Varying a minibinder against YoeB

The target is the putative mRNA interferase YoeB from Bacteroidota.

Target sequence: MIFQIKLSDEAEKDILSFRKSGNKSALKKIDIFIDELRINPYSGTGKPERLKHKNGNIWSRRIDSKNRLVYSVEENIVTVEIISAKGHYGDK

Starting binder sequence: QYNFTEGEAREITEELDALLDKVIAAIEAGDTAEERRSYQELLAALNRFYPGAPFMTLEEYLARQ

Here is the predicted structure of the unmutated complex.
Amino acid sequence: MIFQIKLSDEAEKDILSFRKSGNKSALKKIDIFIDELRINPYSGTGKPERLKHKNGNIWSRRIDSKNRLVYSVEENIVTVEIISAKGHYGDK
Amino acid sequence: QYNFTEGEAREITEELDALLDKVIAAIEAGDTAEERRSYQELLAALNRFYPGAPFMTLEEYLARQ
Repeated sequence: MIFQIKLSDEAEKDILSFRKSGNKSALKKIDIFIDELRINPYSGTGKPERLKHKNGNIWSRRIDSKNRLVYSVEENIVTVEIISAKGHYGDK
Repeated sequence: QYNFTEGEAREITEELDALLDKVIAAIEAGDTAEERRSYQELLAALNRFYPGAPFMTLEEYLARQ
């Protein structure tokens, strides 16, 4: 099963901000996370963790000390939506 | 299509995490040759664990938006 990846407007803005600031490490991690999310959104690099306090099937992966990739998994339509990539997006 | 046991998935994750750490360390050191070498090693591991996967770069996703 190969998941489709969708970028929210916020996630696209966050990613473009990493590009503008030259944060090559964050961009490389996001690139690898997306490859893994297409195959298995629940395991892989970046210590995937479910955000149980959020409504829906919401997960995060660690980019660095400041930033998390936050995404939703919609198994019924075989889609992962990347919600945000900058900051913690209330994932505490 | 890719059916791994929990133990296999953990081992794959550990190897990919370590390879990714090498790439990040090279980037942060400004070592372009090591960055290229370690990234090729990471891509080879991805292709070994997930043969035939239709990987797409972040740049390709952004262009489709």

All structures and binding effects described here are computed predictions, not laboratory measurements.

Q: What is the expected effect on binding of the binder substitutions I24V and T57V?

A: They are expected to diminish binding relative to the reference, the best design so far, which for now is the starting sequence. In the binder's first helix, Ile24 rests against target Ser25, Lys28 and Lys29, and the shorter valine no longer reaches Lys28. In a binder loop, Val57 gives up threonine's faint contact with target Asp31. Either loss could contribute.

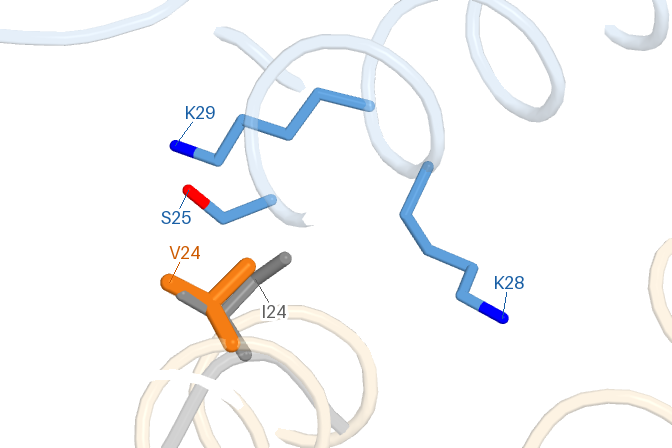
I24V beside target Ser25, Lys28 and Lys29, with the old side chain in gray, the new one in orange and target residues in blue. These views use one predicted model apiece and draw its polar contacts as dashes; the text goes by what most predictions agree on, which may be fewer bonds.

Q: Do I24M and Q65M leave the target bound more firmly than the reference does?

A: No, far less firmly, by prediction. Met24 keeps target Ser25 and Lys29 but misses Lys28, which binder Val23 also loses. At the binder's tail, Met65 meets target Leu7 and Glu12 as glutamine does. Poorer packing around target Lys28 is a plausible cause, though this variant cannot separate the substitutions.

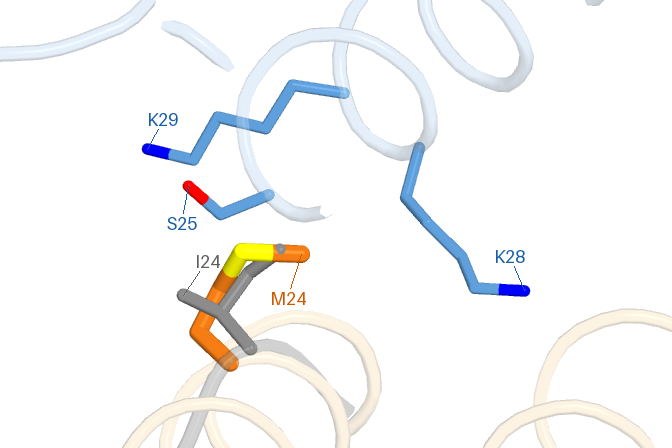
I24M with target Ser25, Lys28 and Lys29.

Q: Does F55D improve binding, or is it a liability?

A: It's a predicted liability. The binder's loop residue Phe55 lies against target Asp35 and Ile39, whereas aspartate touches Arg38 instead. Binder Pro54 loses target Ile2, and its backbone hydrogen bond to target Arg38 passes to binder Ala53. A small, charged group is probably a poor substitute for a ring beside a hydrophobic residue and an acid.

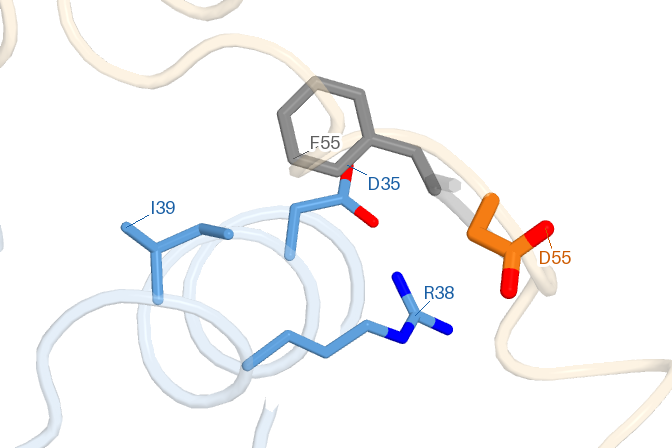
F55D with target Asp35, Arg38 and Ile39.

Q: How are E35Y and P54G expected to affect binding?

A: They are expected to diminish it greatly. In the reference, Glu35 in the binder's second helix forms a salt bridge with target Lys24, while binder Pro54 touches target Ile2 and makes a backbone hydrogen bond to Arg38. The variant cannot be placed reliably on the target, so its contacts are unknown. Removing a charge and loosening a loop might both matter.

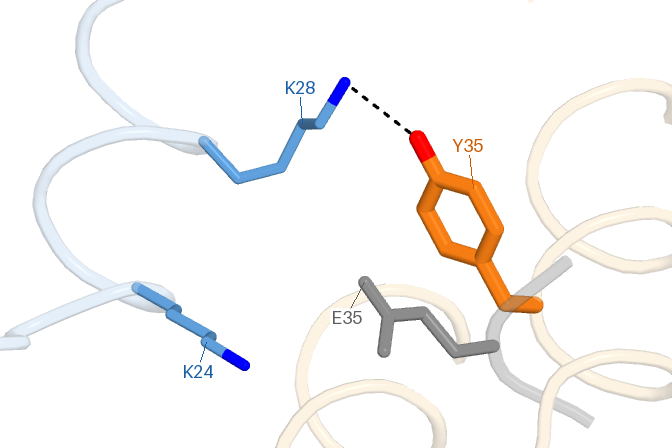
E35Y with target Lys24 and Lys28.

Q: Is the target held more firmly with F55P?

A: No, much less firmly in the model. Proline keeps neither of phenylalanine's contacts, target Asp35 and Ile39, and finds no lasting replacement. A few contacts form elsewhere, but others disappear, including the salt bridge from binder Glu59 to target Arg19. Besides removing the aromatic surface, proline may force the loop into a less suitable shape.

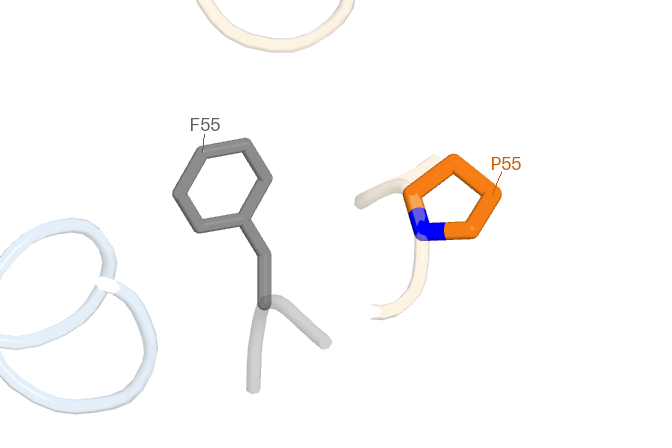
F55P, with the old binder laid onto the new pose and no target residue near enough to draw.

Q: Are E28D and L42M an improvement or a liability?

A: Neither; together they are predicted to be about neutral. Binder Asp28 forms a hydrogen bond with target Ser25, which glutamate only grazes. In the second helix, Met42 sits against target Ile32 just as leucine does, suggesting that either hydrophobic side chain can cover this spot. Neither substitution is carried forward.

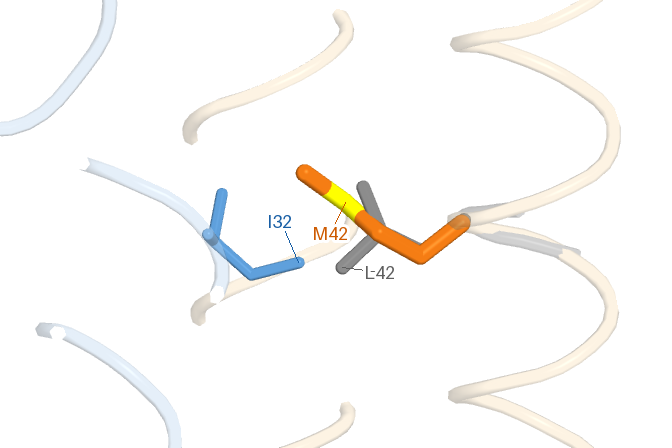
L42M with target Ile32.

Q: What should we expect from Q1F and L62I?

A: Weaker predicted binding. Binder Gln1 only brushes target Met1 and Ile2, while phenylalanine settles against Ile39. In the third helix, replacing Leu62 with isoleucine loses the contact with target Glu12. The binder also shifts, breaking the backbone hydrogen bond between its Pro54 and target Arg38. The new hydrophobic contact apparently does not make up for the disruption.

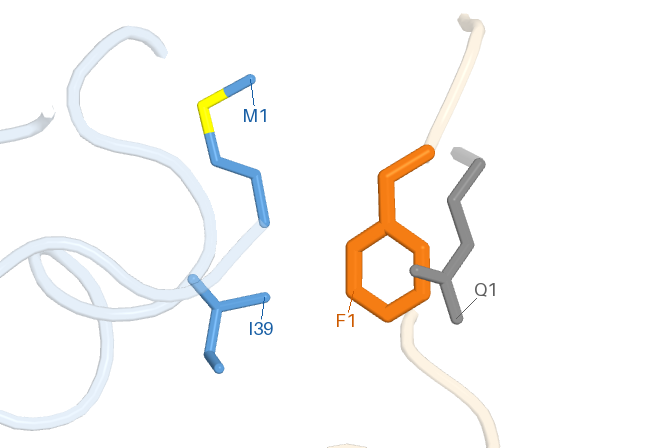
Q1F with target Met1 and Ile39, the old binder laid onto the new pose.

Q: Does M56L give a firmer hold than the reference?

A: No, the modelled hold is about as firm. Binder Met56 skims target Asp31 and Asp35, while Leu56 makes a backbone hydrogen bond to Asp35. The pose moves: binder Asp17 gains a salt bridge with target Lys47, but binder Val23 and Tyr39 leave target Lys28. Gains and losses seem to cancel, and the reference stays.

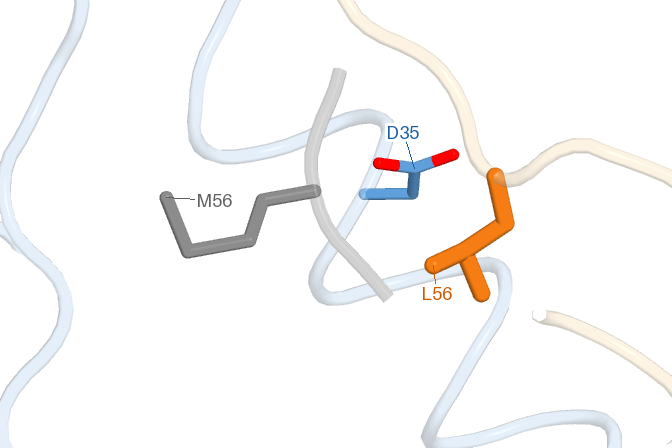
M56L with target Asp35, the old binder laid onto the new pose.

Q: Does F55Y help binding, or is it a liability?

A: It's computed to be a liability. Tyrosine lies against target Asp35 and Ile39 just as phenylalanine does, and binder Leu20 even gains target Thr45, so the contacts do not explain the result. One possibility is that the added hydroxyl is costly to shield from water here.

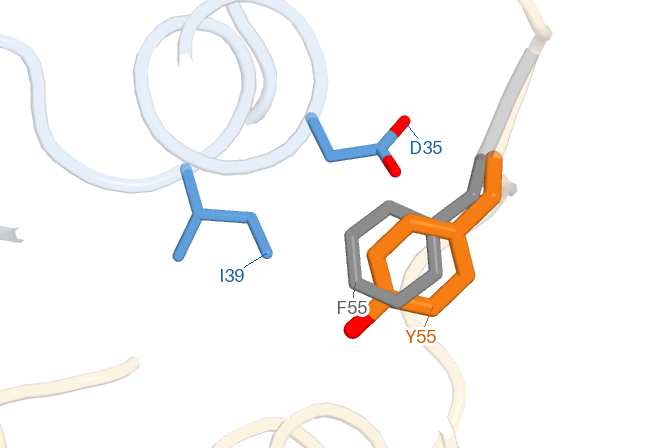
F55Y with target Asp35 and Ile39.

Q: What is the expected effect of Q65M alone?

A: Essentially none on predicted binding, and it is not kept. Methionine retains glutamine's contact with target Leu7 but loses Glu12, and binder Asp17 loses its hydrogen bond to the backbone of target Gly46. This tolerance suggests that the large setback with I24M and Q65M comes mainly from I24M, or from the combination.

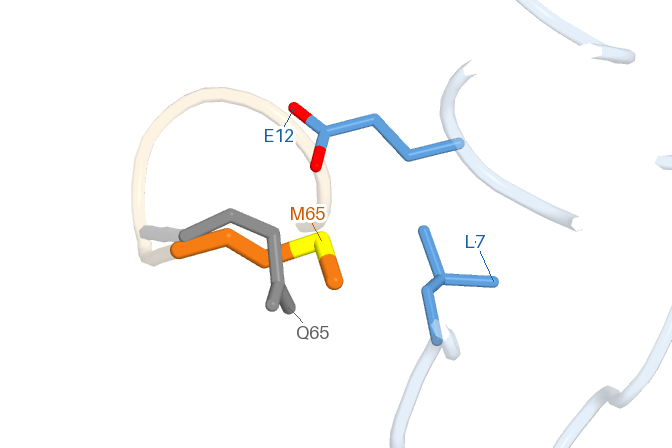
Q65M with target Leu7 and Glu12.

Q: Does I27V leave the target bound more firmly?

A: Yes, far more firmly by prediction, and this variant becomes the reference. Valine, one carbon smaller, touches the same target residues from the first helix: Lys24, Ser25 and Lys28. The binder shifts, however. Its Asp17 gains a salt bridge with target Lys47, its Leu20 reaches Thr45 and its Glu28 settles against Ser25, while its Thr13, Val23 and Ile24 each lose some packing.

The smaller side chain may let the helix seat better. The Lys47 and Thr45 contacts also appear with the neutral M56L, so they are unlikely to be the whole explanation.

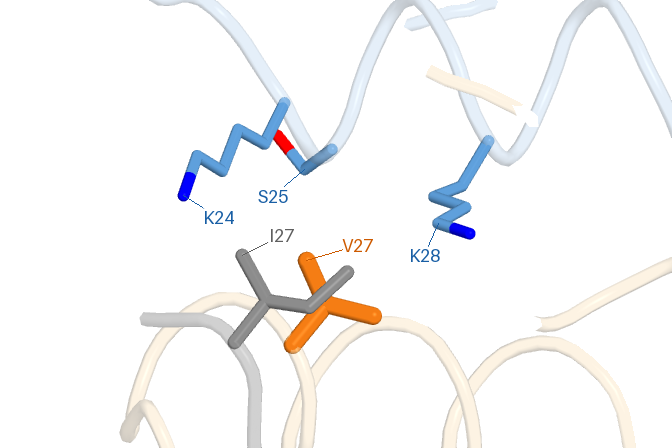
I27V with target Lys24, Ser25 and Lys28.

Q: Does adding T13S and N47L improve binding, or is it a liability?

A: It improves predicted binding, and both join I27V in the reference. Binder Thr13 only grazes target Ser43, Gly44 and Pro48, whereas serine nestles against Gly44 and hydrogen bonds to its backbone. Binder Tyr50 also gains a hydrogen bond to target Asn40. Position 47, in the second helix, has no lasting target contact before or after. Serine's close fit to the target loop is an appealing explanation, but neither substitution is tested alone.

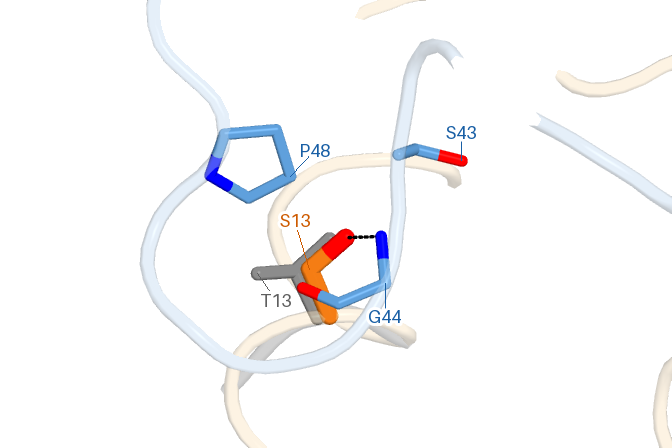
T13S with target Ser43, Gly44 and Pro48.

Q: What effect is E35Y expected to have on its own?

A: It is expected to diminish binding sharply. In the current reference, binder Glu35 forms its salt bridge with target Lys28. Tyrosine touches that lysine and hydrogen bonds to it, but offers no negative charge, and binder Val27 loses target Ser25 and Lys28. Losing the charge pair and adding bulk probably outweigh the new contacts elsewhere.

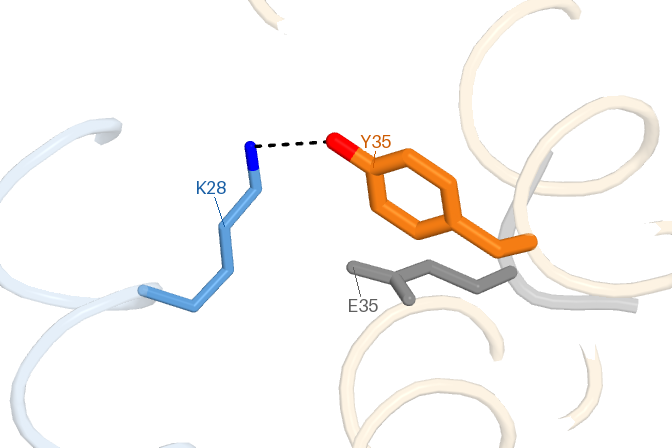
E35Y with target Lys28.

Q: Do Y39R and Y50W make for a firmer grip?

A: No, the computed grip is far weaker. In the second helix, Arg39 trades tyrosine's packing against target Ile32 for a salt bridge with Asp35. In the binder's loop, Trp50 keeps target Ile39 and Asn40 and adds Ser43, but loses tyrosine's hydrogen bond to Asn40. The missing hydrophobic contact, the missing hydrogen bond or both could be responsible.

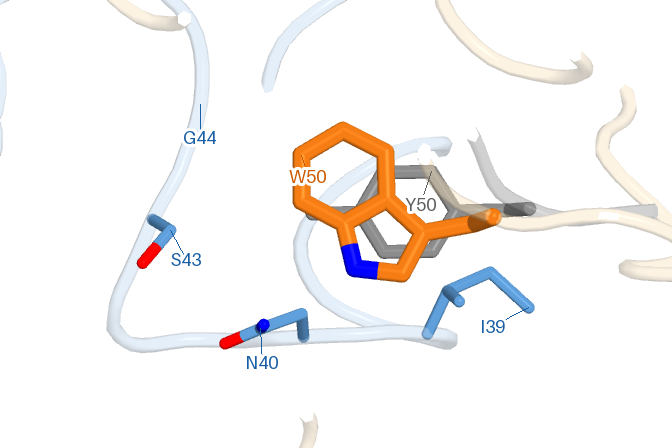
Y50W with target Ile39, Asn40, Ser43 and Gly44.

Q: Is S38A a benefit or a liability?

A: Neither; it's about neutral in the model and is not carried forward. Neither serine nor alanine at this second-helix position makes a persistent contact with the target, which likely explains why removing the hydroxyl matters little.

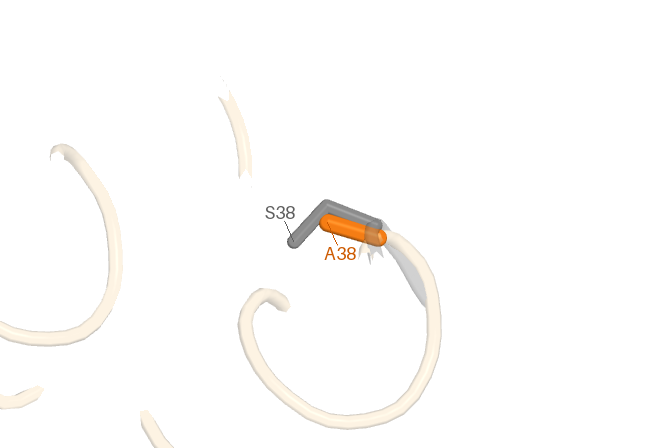
S38A, with no target residue near enough to draw.

Q: What is M56I expected to do to binding?

A: It is expected to diminish it. In this reference, binder Met56 lies across target Asp31, Ile32 and Asp35. Isoleucine keeps the packing and backbone hydrogen bond with Asp35 but loses the other two, and binder Arg64 loses its packing against target Asp31. A side chain that branches close to the backbone seems to lack methionine's reach.

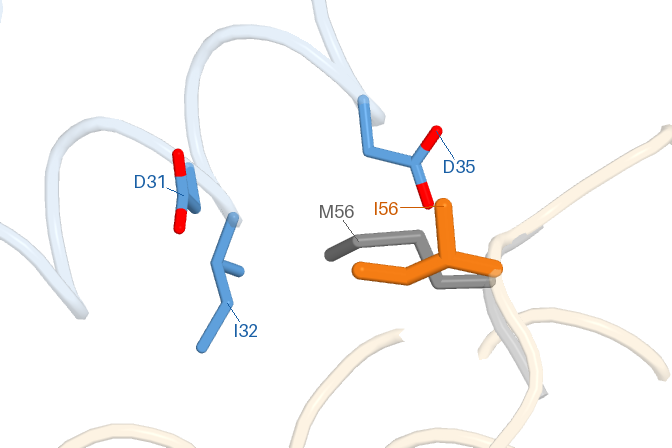
M56I with target Asp31, Ile32 and Asp35.

The best design overall carries T13S, I27V and N47L. It is predicted to bind far better than the starting design, and its interface is modelled with confidence.

Final binder sequence: QYNFTEGEAREISEELDALLDKVIAAVEAGDTAEERRSYQELLAALLRFYPGAPFMTLEEYLARQ

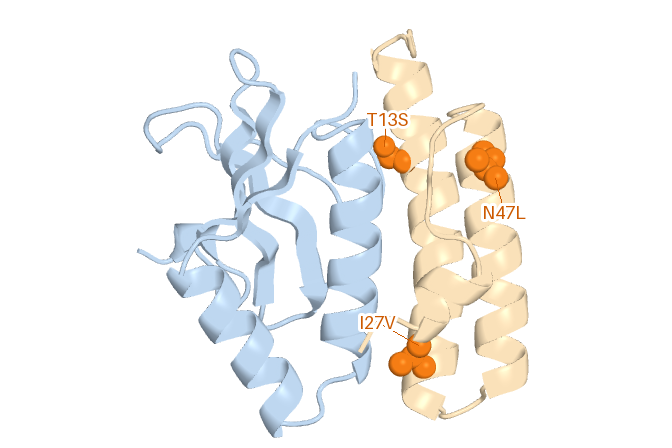
The whole final complex, with the target in pale blue, the binder in pale orange and side chains that differ from the start as orange spheres.

So what does YoeB want from a binder? The predictions favor hydrophobic cover along the target helix from Lys24 to Ile39. Binder Leu20, Tyr39, Leu42, Met56 and Tyr61 gather around target Ile32, while binder Tyr2, Tyr50, Ala53 and Phe55 cover target Ile39. Size preferences are local: valine beats isoleucine at binder position 27, yet both variants that replace Ile24 fare worse, each with a second substitution. Position 55 favors phenylalanine over aspartate, proline and even tyrosine. Position 56 favors methionine over isoleucine, with leucine tolerated in the starting design.

Around that core, the predictions favor well-matched polar groups: an acid at binder position 35 for target Lys28, and binder Ser13 and Asp17 for the target loop from Gly44 to Lys47, although serine's benefit is seen only alongside N47L. They argue against replacing binder Glu35 with tyrosine, removing the ring at position 55, or combining Y39R with Y50W. A new salt bridge or a larger side chain is no assurance of better predicted binding when it displaces an existing contact.